# Side-chain swaps in a nanobody against a CYTH domain-containing protein

The target was a CYTH domain-containing protein from Actinosynnema sp. ALI-1.44.

Target sequence: MGAPVRDKRPTRTVGVEYEYKWCVDTIDAAKDPHGFLSATVFDRHLGDVSDVVTVVQSTMYLDDERLALADAGHSLGCVVNTGALSSIAWIRLKQTILWTGRRDCLEIAERVPPEDIGRLVDAREVLPIDYARRTGMVSGRLAPVGVATQTRYKRTAVFTDSPAGMAYSVDVVEFRSPDDPATPLSRYSCLEIETNGSEHHALRQLDRLADDITDWLGTSQETATKGQLATWVTHPDHRS

Starting nanobody, numbered sequentially rather than by an antibody scheme: EVQLVESGGGLVQAGGSLRLSCVASGINIGSDALAWYRQPPGNERDWVATIFKGKENYADSVKGRFTVSRDNAKNTLYLQMNSLEPEDTATYYCWDNFFDIWGQGTLVTVSS

The predicted pose of the binder on its target:
Amino acid sequence: MGAPVRDKRPTRTVGVEYEYKWCVDTIDAAKDPHGFLSATVFDRHLGDVSDVVTVVQSTMYLDDERLALADAGHSLGCVVNTGALSSIAWIRLKQTILWTGRRDCLEIAERVPPEDIGRLVDAREVLPIDYARRTGMVSGRLAPVGVATQTRYKRTAVFTDSPAGMAYSVDVVEFRSPDDPATPLSRYSCLEIETNGSEHHALRQLDRLADDITDWLGTSQETATKGQLATWVTHPDHRS
Amino acid sequence: EVQLVESGGGLVQAGGSLRLSCVASGINIGSDALAWYRQPPGNERDWVATIFKGKENYADSVKGRFTVSRDNAKNTLYLQMNSLEPEDTATYYCWDNFFDIWGQGTLVTVSS
Repeated sequence: MGAPVRDKRPTRTVGVEYEYKWCVDTIDAAKDPHGFLSATVFDRHLGDVSDVVTVVQSTMYLDDERLALADAGHSLGCVVNTGALSSIAWIRLKQTILWTGRRDCLEIAERVPPEDIGRLVDAREVLPIDYARRTGMVSGRLAPVGVATQTRYKRTAVFTDSPAGMAYSVDVVEFRSPDDPATPLSRYSCLEIETNGSEHHALRQLDRLADDITDWLGTSQETATKGQLATWVTHPDHRS
Repeated sequence: EVQLVESGGGLVQAGGSLRLSCVASGINIGSDALAWYRQPPGNERDWVATIFKGKENYADSVKGRFTVSRDNAKNTLYLQMNSLEPEDTATYYCWDNFFDIWGQGTLVTVSS
């Protein structure tokens, strides 16, 4: 009797994410993210809210020489985690499908060993990279263009009227150059809400919560991706 | 190493049943929002069921036939699938929403 052969296929995911984001730099969300995430605006829409979990991760964004991904509002990045999740690293493409307020984003991700990231940054066997090349999103050599290190204070919940789950977070981000990643160049904080649920009820509930958050914060939604912001720190002439 | 590992998939005739398991290691899933997703051959990933704080939610296409549950002592998420139909054929993935991590998937094939 032979032992089963171990499956060496990498973990890959493909799906659509639905999200809203607000810049909260002028609001002291980063000083008390637990309090911020406990605001009554969330209670009106959500049941069964989790405790806050803190996630620390770093993303090295990749792009071609034209910065075609950033210019189009897409991103490709190598995501690493610290602490309990330190064995998890991803190469992840986010392709913006539609952005009319809510960003509808195709995510293509492949889990990789964290130690292999340097070798894999332009590897055709990596699904997100292969997809970006086959669809013409990038041309030429891919190289690091920006780094974002972030602490995410994250909660999960269920909408009161939808079977799908959602997540929301305060993200405290430091943008850095790939050439000197130890030195933060700028800071950014945002509130994100998101769901992977495609049911009409789930999306309507996400949209209603977003309207109430916009009213609560007194500010319009962010129009730049984290990938764009990370790229523009060292390439400000690409910021439109 | 942090992992979610699905098992229990296989070939089954229409009308049959299967129970899928998702064992977590390296993290404690006890209070997390956990979900099952499935990806039919050649199609996009579809949500199947979520369990969070004892509340179970199901996609309309599986409601009444599938039951999601967890065993915190075993750090394991389950999906009981009854009255299987050919359109249930897919690779089934477990997902921890809190940490945004996925299992490798387990294939379920329902023959007519």

All structures and binding outcomes here were computed, and none rests on a measured affinity.

## 1. p.Asn97Lys

The first swap put a long, positive side chain at CDR3 position 97. The starting design, serving as template, had no reliable placement on the target, so Asn97 had no assignable partners.

For p.Asn97Lys, predicted binding was lower. The variant also lacked a dependable pose, leaving no contacts to explain the decline.

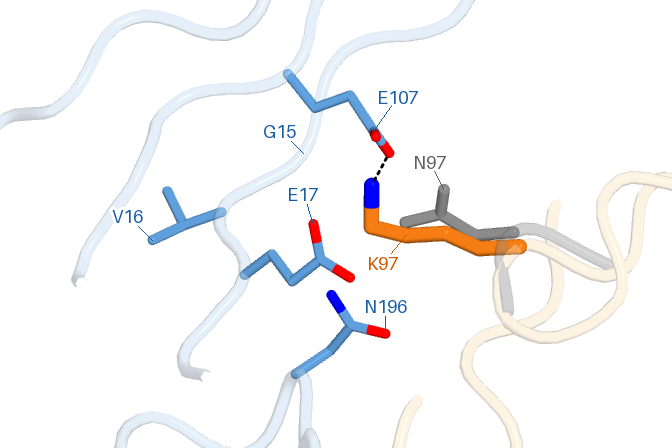
The p.Asn97Lys swap near target Val16, Glu17 and Asn196, with the old binder overlaid on the new pose (old side chain gray, new orange, target blue). Throughout, dashed lines are the polar contacts of just the one model drawn; the text goes by what most predictions agree on, which may be fewer bonds.

## 2. p.Ile101Val

This swap shortened CDR3 Ile101, whose partners were likewise unknown, by one carbon.

Introduced into the template, it impaired predicted binding. The placement stayed uncertain and offered no explanation, and Ile101 was retained.

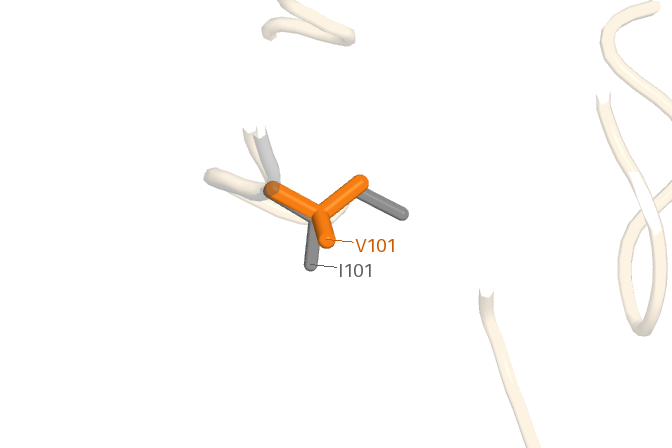
The p.Ile101Val swap, old binder overlaid on the new pose, with no target residue near enough to draw.

## 3. p.Phe98Asn

CDR3 Phe98, also without known partners, exchanged its aromatic ring for a small amide.

The swap appeared beneficial to modelled binding, and this variant became the template. A credible pose emerged, with Asn98 resting against target Val53. A compact polar residue may have suited this strand surface better than a bulky ring.

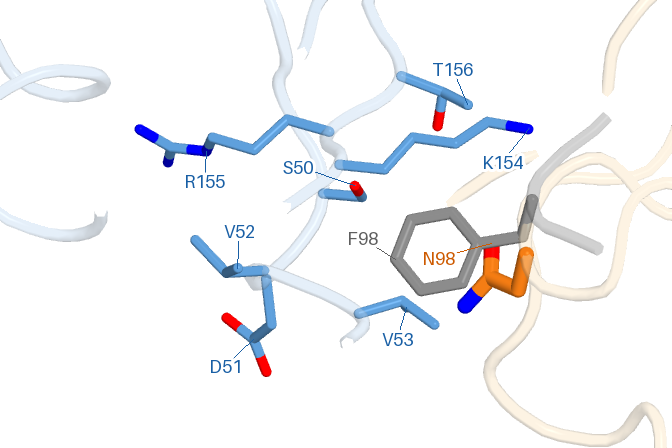
The p.Phe98Asn swap beside target Val53, Lys154 and Thr156.

## 4. p.Asp100Gly

Glycine replaced CDR3 Asp100, which had only grazed target Trp90, Arg92 and Lys154.

The predicted effect was much weaker binding, and the template stood. The pose became unreliable. The carboxylate may have complemented the nearby positive charges, or glycine may have made the loop too flexible.

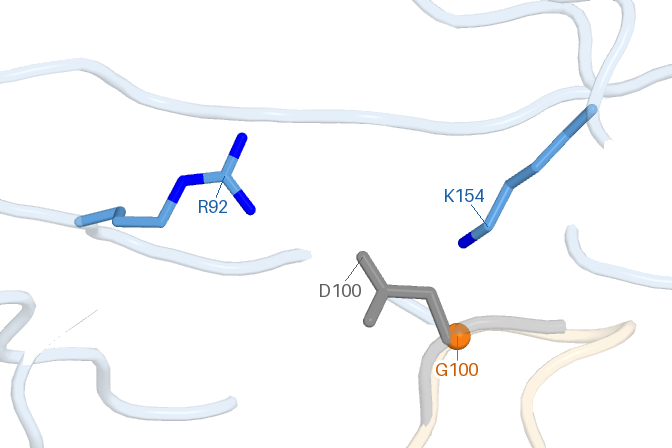
The p.Asp100Gly variant overlaid on the earlier pose, near target Arg92 and Lys154.

## 5. p.Asn97Ser

Serine replaced binder Asn97, which lay against target Thr156 and hydrogen-bonded through its backbone to target Lys154.

For p.Asn97Ser, computed binding was far lower, so Asn97 stayed. The variant could not be placed with confidence. Serine kept the same backbone groups, which suggested that the asparagine side chain itself helped seat the loop.

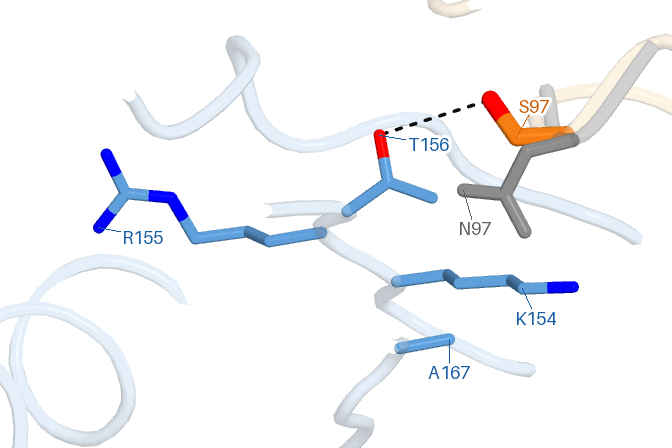
The p.Asn97Ser swap beside target Lys154, Thr156 and Ala167.

## 6. p.Thr50Leu and p.Lys53Met

Two polar CDR2 residues became hydrophobic. Thr50 had brushed target Gly165, and Lys53 had lightly touched target Val49 and Asp51.

Together, the swaps severely impaired predicted binding and were dropped. No trustworthy pose remained. Losing a positive charge near an acidic loop, or crowding by leucine, could have been responsible, but neither swap was tested alone.

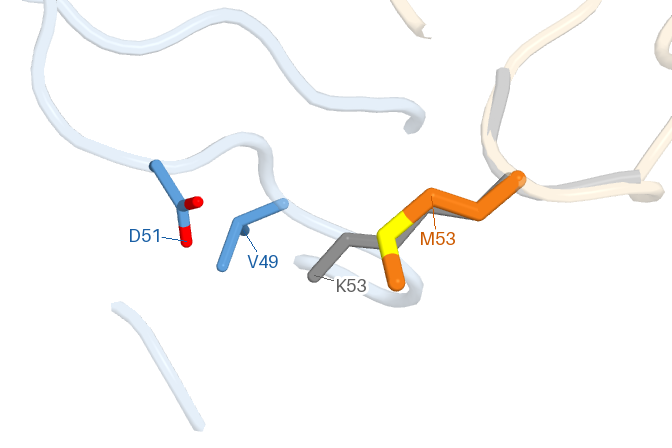
The p.Lys53Met swap near target Val49 and Asp51, with the variant overlaid on the earlier pose.

## 7. p.Ala33Gln

CDR1 Ala33, whose methyl group sat against target Thr156, became glutamine.

The swap appeared highly beneficial to modelled binding and joined the template. Gln33 kept the Thr156 contact and added a hydrogen bond to the backbone of target Ala157, while binder Lys55 settled against target Asp48. The longer amide probably reached a strand backbone group that alanine could not satisfy.

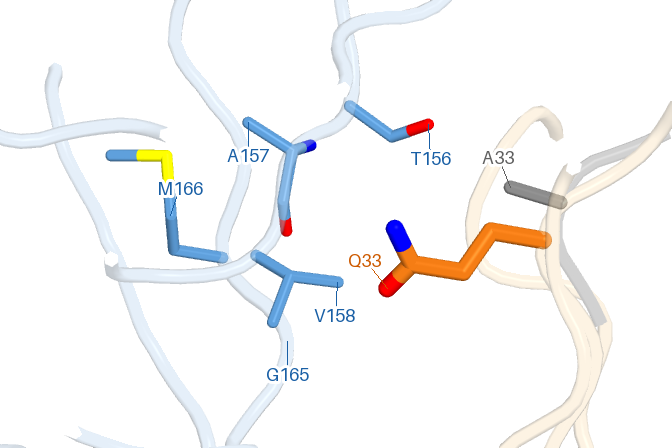
The p.Ala33Gln swap beside target Thr156, Ala157 and Val158.

## 8. p.Asn97Ser and p.Phe99Leu

Two CDR3 side chains were made smaller. Asn97 still contacted target Lys154 and Thr156, and now also hydrogen-bonded to the backbone of target Met166. Phe99 lay against target Val53 and Leu85.

The expected effect was much weaker binding, and neither swap was kept. Ser97 lost the Met166 bond, Leu99 touched only Leu85, and the salt bridge from binder Glu1 to target Arg111 disappeared. Both side chains may have been too short, but serine had already fared badly alone, so leucine's share was unknown.

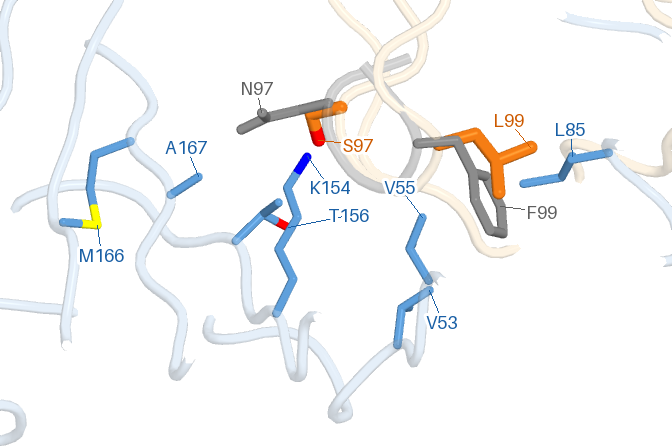
The p.Asn97Ser and p.Phe99Leu swaps among target Val53, Leu85, Thr156 and Met166.

## 9. p.Asn97Arg

Arginine replaced binder Asn97, with its hold on target Lys154, Thr156 and the Met166 backbone.

For p.Asn97Arg, predicted binding was lower, and the template stood. Arg97 kept the Lys154 and Thr156 contacts, lay along target Gly165 and Met166, and hydrogen-bonded to the Gly165 backbone and target Asn196. However, the Met166 bond went, binder Glu1 and Val2 lost their bonds to target Arg111, and binder Lys55 left target Asp48.

New contacts from binder Val2 to target Ala84 and binder Phe52 to target Val158 suggested that the nanobody had shifted. Taken with lysine and serine, this pointed to a site fitted to asparagine's size and amide.

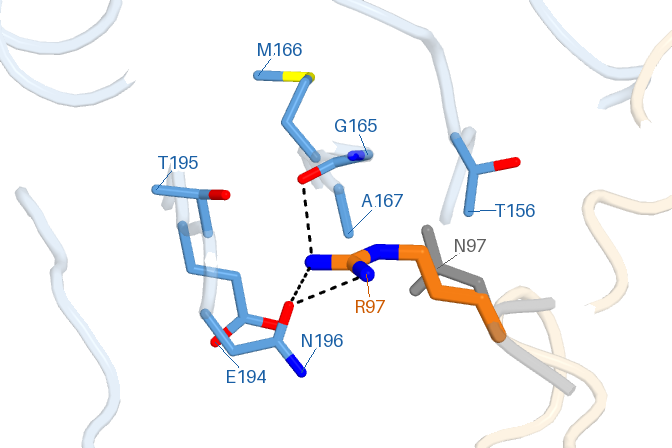
The p.Asn97Arg swap beside target Gly165, Met166 and Asn196.

## 10. p.Gly26Arg and p.Ile27Asn

In CDR1, Gly26 had no persistent partner, and Ile27 only skimmed target Leu85.

Placed in the template, the two swaps greatly impaired computed binding and were discarded. Neither new residue held a steady contact. Binder Val2 lost target Ser87, Ile88 and Arg111, while framework Gln39, Arg45 and Tyr93 gained hydrogen bonds elsewhere. Either swap might have reshaped CDR1 and displaced the neighbouring N-terminus.

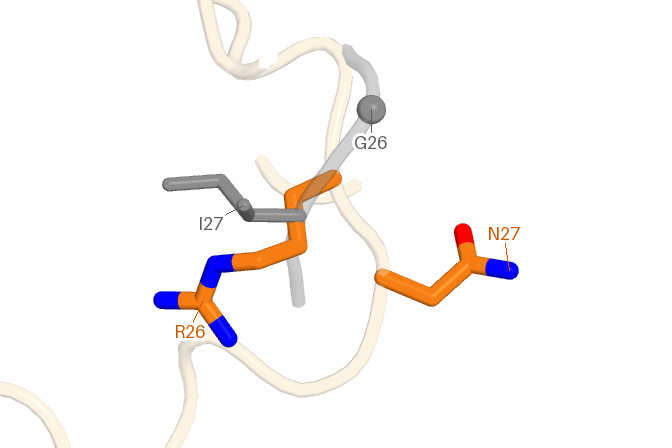
The p.Gly26Arg and p.Ile27Asn swaps, old binder overlaid on the new pose, with no target residue within drawing range.

## 11. p.Phe52Leu

Leucine replaced CDR2 Phe52, which covered target Asp48, Val49 and Ser50.

The swap appeared inconsequential for predicted binding, and Phe52 stayed. Leu52 traded Asp48 for target Ala157 and Val158. Binder Ser31 gained a hydrogen bond to target Asp51, and binder Asn98 bonded to target Ser50 and Asp51. Meanwhile, binder Lys55 lost its salt bridge to Asp48, and binder Gln104 left target Thr11. Gains and losses plausibly cancelled.

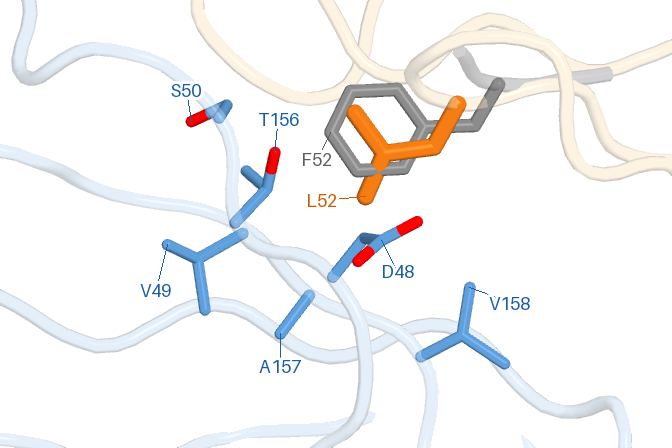
The p.Phe52Leu swap between target Asp48 to Ser50 and Thr156 to Val158.

## 12. p.Asn57Tyr and p.Trp95Gln

CDR2 Asn57 had rested on target Pro163, while Trp95, at the base of CDR3, scarcely reached target Asn196.

The predicted effect of the pair was stronger binding, and both entered the template. Tyr57 kept Pro163, added target Val158 and hydrogen-bonded to target Asp48. Gln95 remained marginal. Tyrosine seemed well suited, offering a ring for nonpolar neighbours and a hydroxyl for the acid, but the gain could be credited only to the pair.

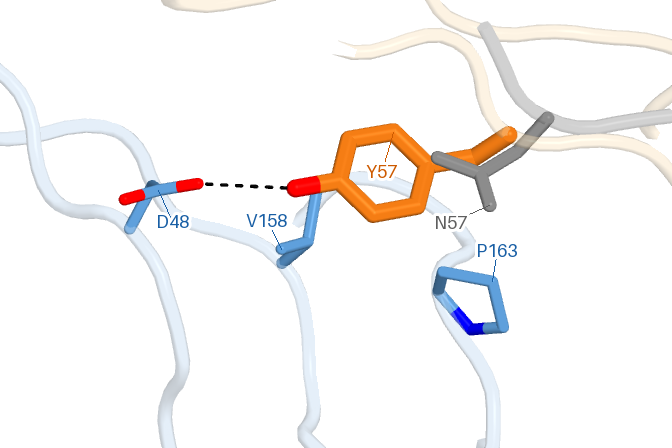
The p.Asn57Tyr swap beside target Asp48, Val158 and Pro163.

## 13. p.Tyr57Thr and p.Gln95Phe

The same binder positions changed again: Tyr57, which spanned target Asp48, Val158 and Pro163, and Gln95, which grazed target Asn196.

For this pair, modelled binding was lower, and the template was retained. Thr57 touched Pro163 and bonded to its backbone but lost Asp48 and Val158, while Phe95 stayed peripheral. Binder Arg45 and Trp102 gained contacts with target Val14 and Trp90, respectively, but binder Asn98 lost its backbone bond to target Lys154. Threonine's short reach was a plausible cause, though it was not isolated.

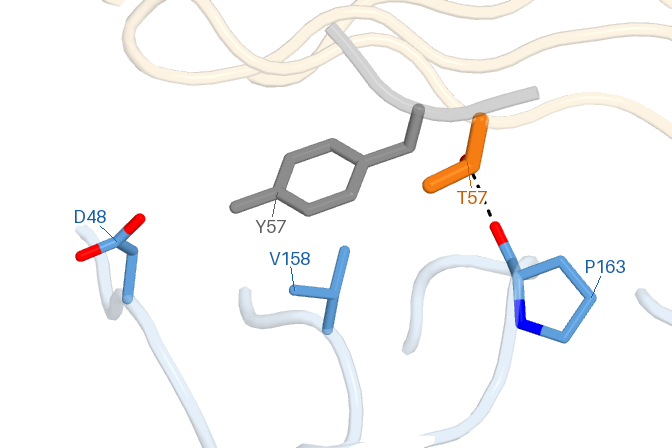
The p.Tyr57Thr swap beside target Asp48, Val158 and Pro163.

## 14. p.Gln95Met

Methionine replaced binder Gln95, a residue of similar length in only glancing contact with target Asn196.

Swapped into the template, it did not appreciably alter predicted binding, so Gln95 stayed. Met95 touched Asn196 just as lightly. This tolerance hinted, without proof, that position 57 had mattered more in the paired swaps.

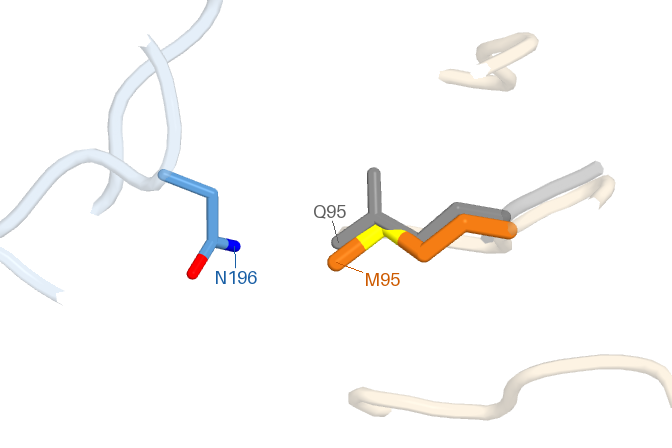
The p.Gln95Met swap near target Asn196.

## What this target wanted from a binder

The best design was variant 12, carrying p.Ala33Gln, p.Asn57Tyr, p.Trp95Gln and p.Phe98Asn. It had a confidently modelled interface and was predicted to bind far better than the start.

Final sequence: EVQLVESGGGLVQAGGSLRLSCVASGINIGSDQLAWYRQPPGNERDWVATIFKGKEYYADSVKGRFTVSRDNAKNTLYLQMNSLEPEDTATYYCQDNNFDIWGQGTLVTVSS

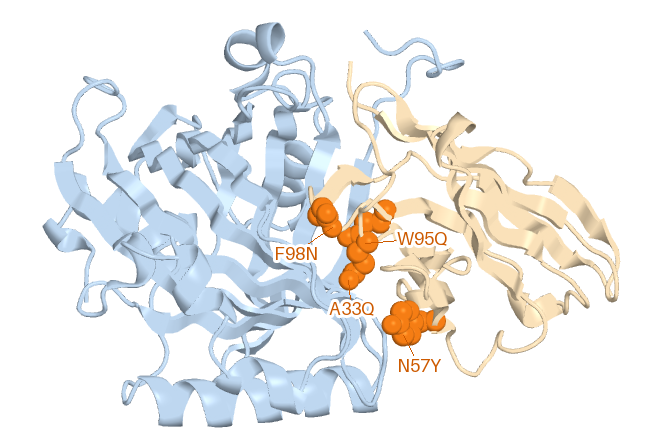
The final complex, target pale blue and binder pale orange, with side chains that differ from the start as orange spheres.

The predictions favored amides along the target strand from Lys154 to Ala157. Binder Gln33 reached the Ala157 backbone, Asn98 bonded to Lys154 and Thr156, and Asn97 linked Lys154 with the Met166 backbone.

Around this polar centre, the favored design placed Phe99 against target Val53 and Leu85, and Tyr57 across target Asp48, Val158 and Pro163. Binder Lys53 and Lys55 faced the acidic Asp48 loop, while Glu1, Val2 and Ile101 engaged the patch formed by target Ser87, Ile88 and Arg111. Position 52 accepted phenylalanine or leucine, and position 95 glutamine or methionine.

The predictions disfavored serine or long cations at binder position 97, glycine at 100 and, in the poorly placed starting design, valine at 101. They also disfavored the paired hydrophobic swaps at 50 and 53 and the paired polar swaps at 26 and 27. New contacts tended not to help when they came at the expense of established ones.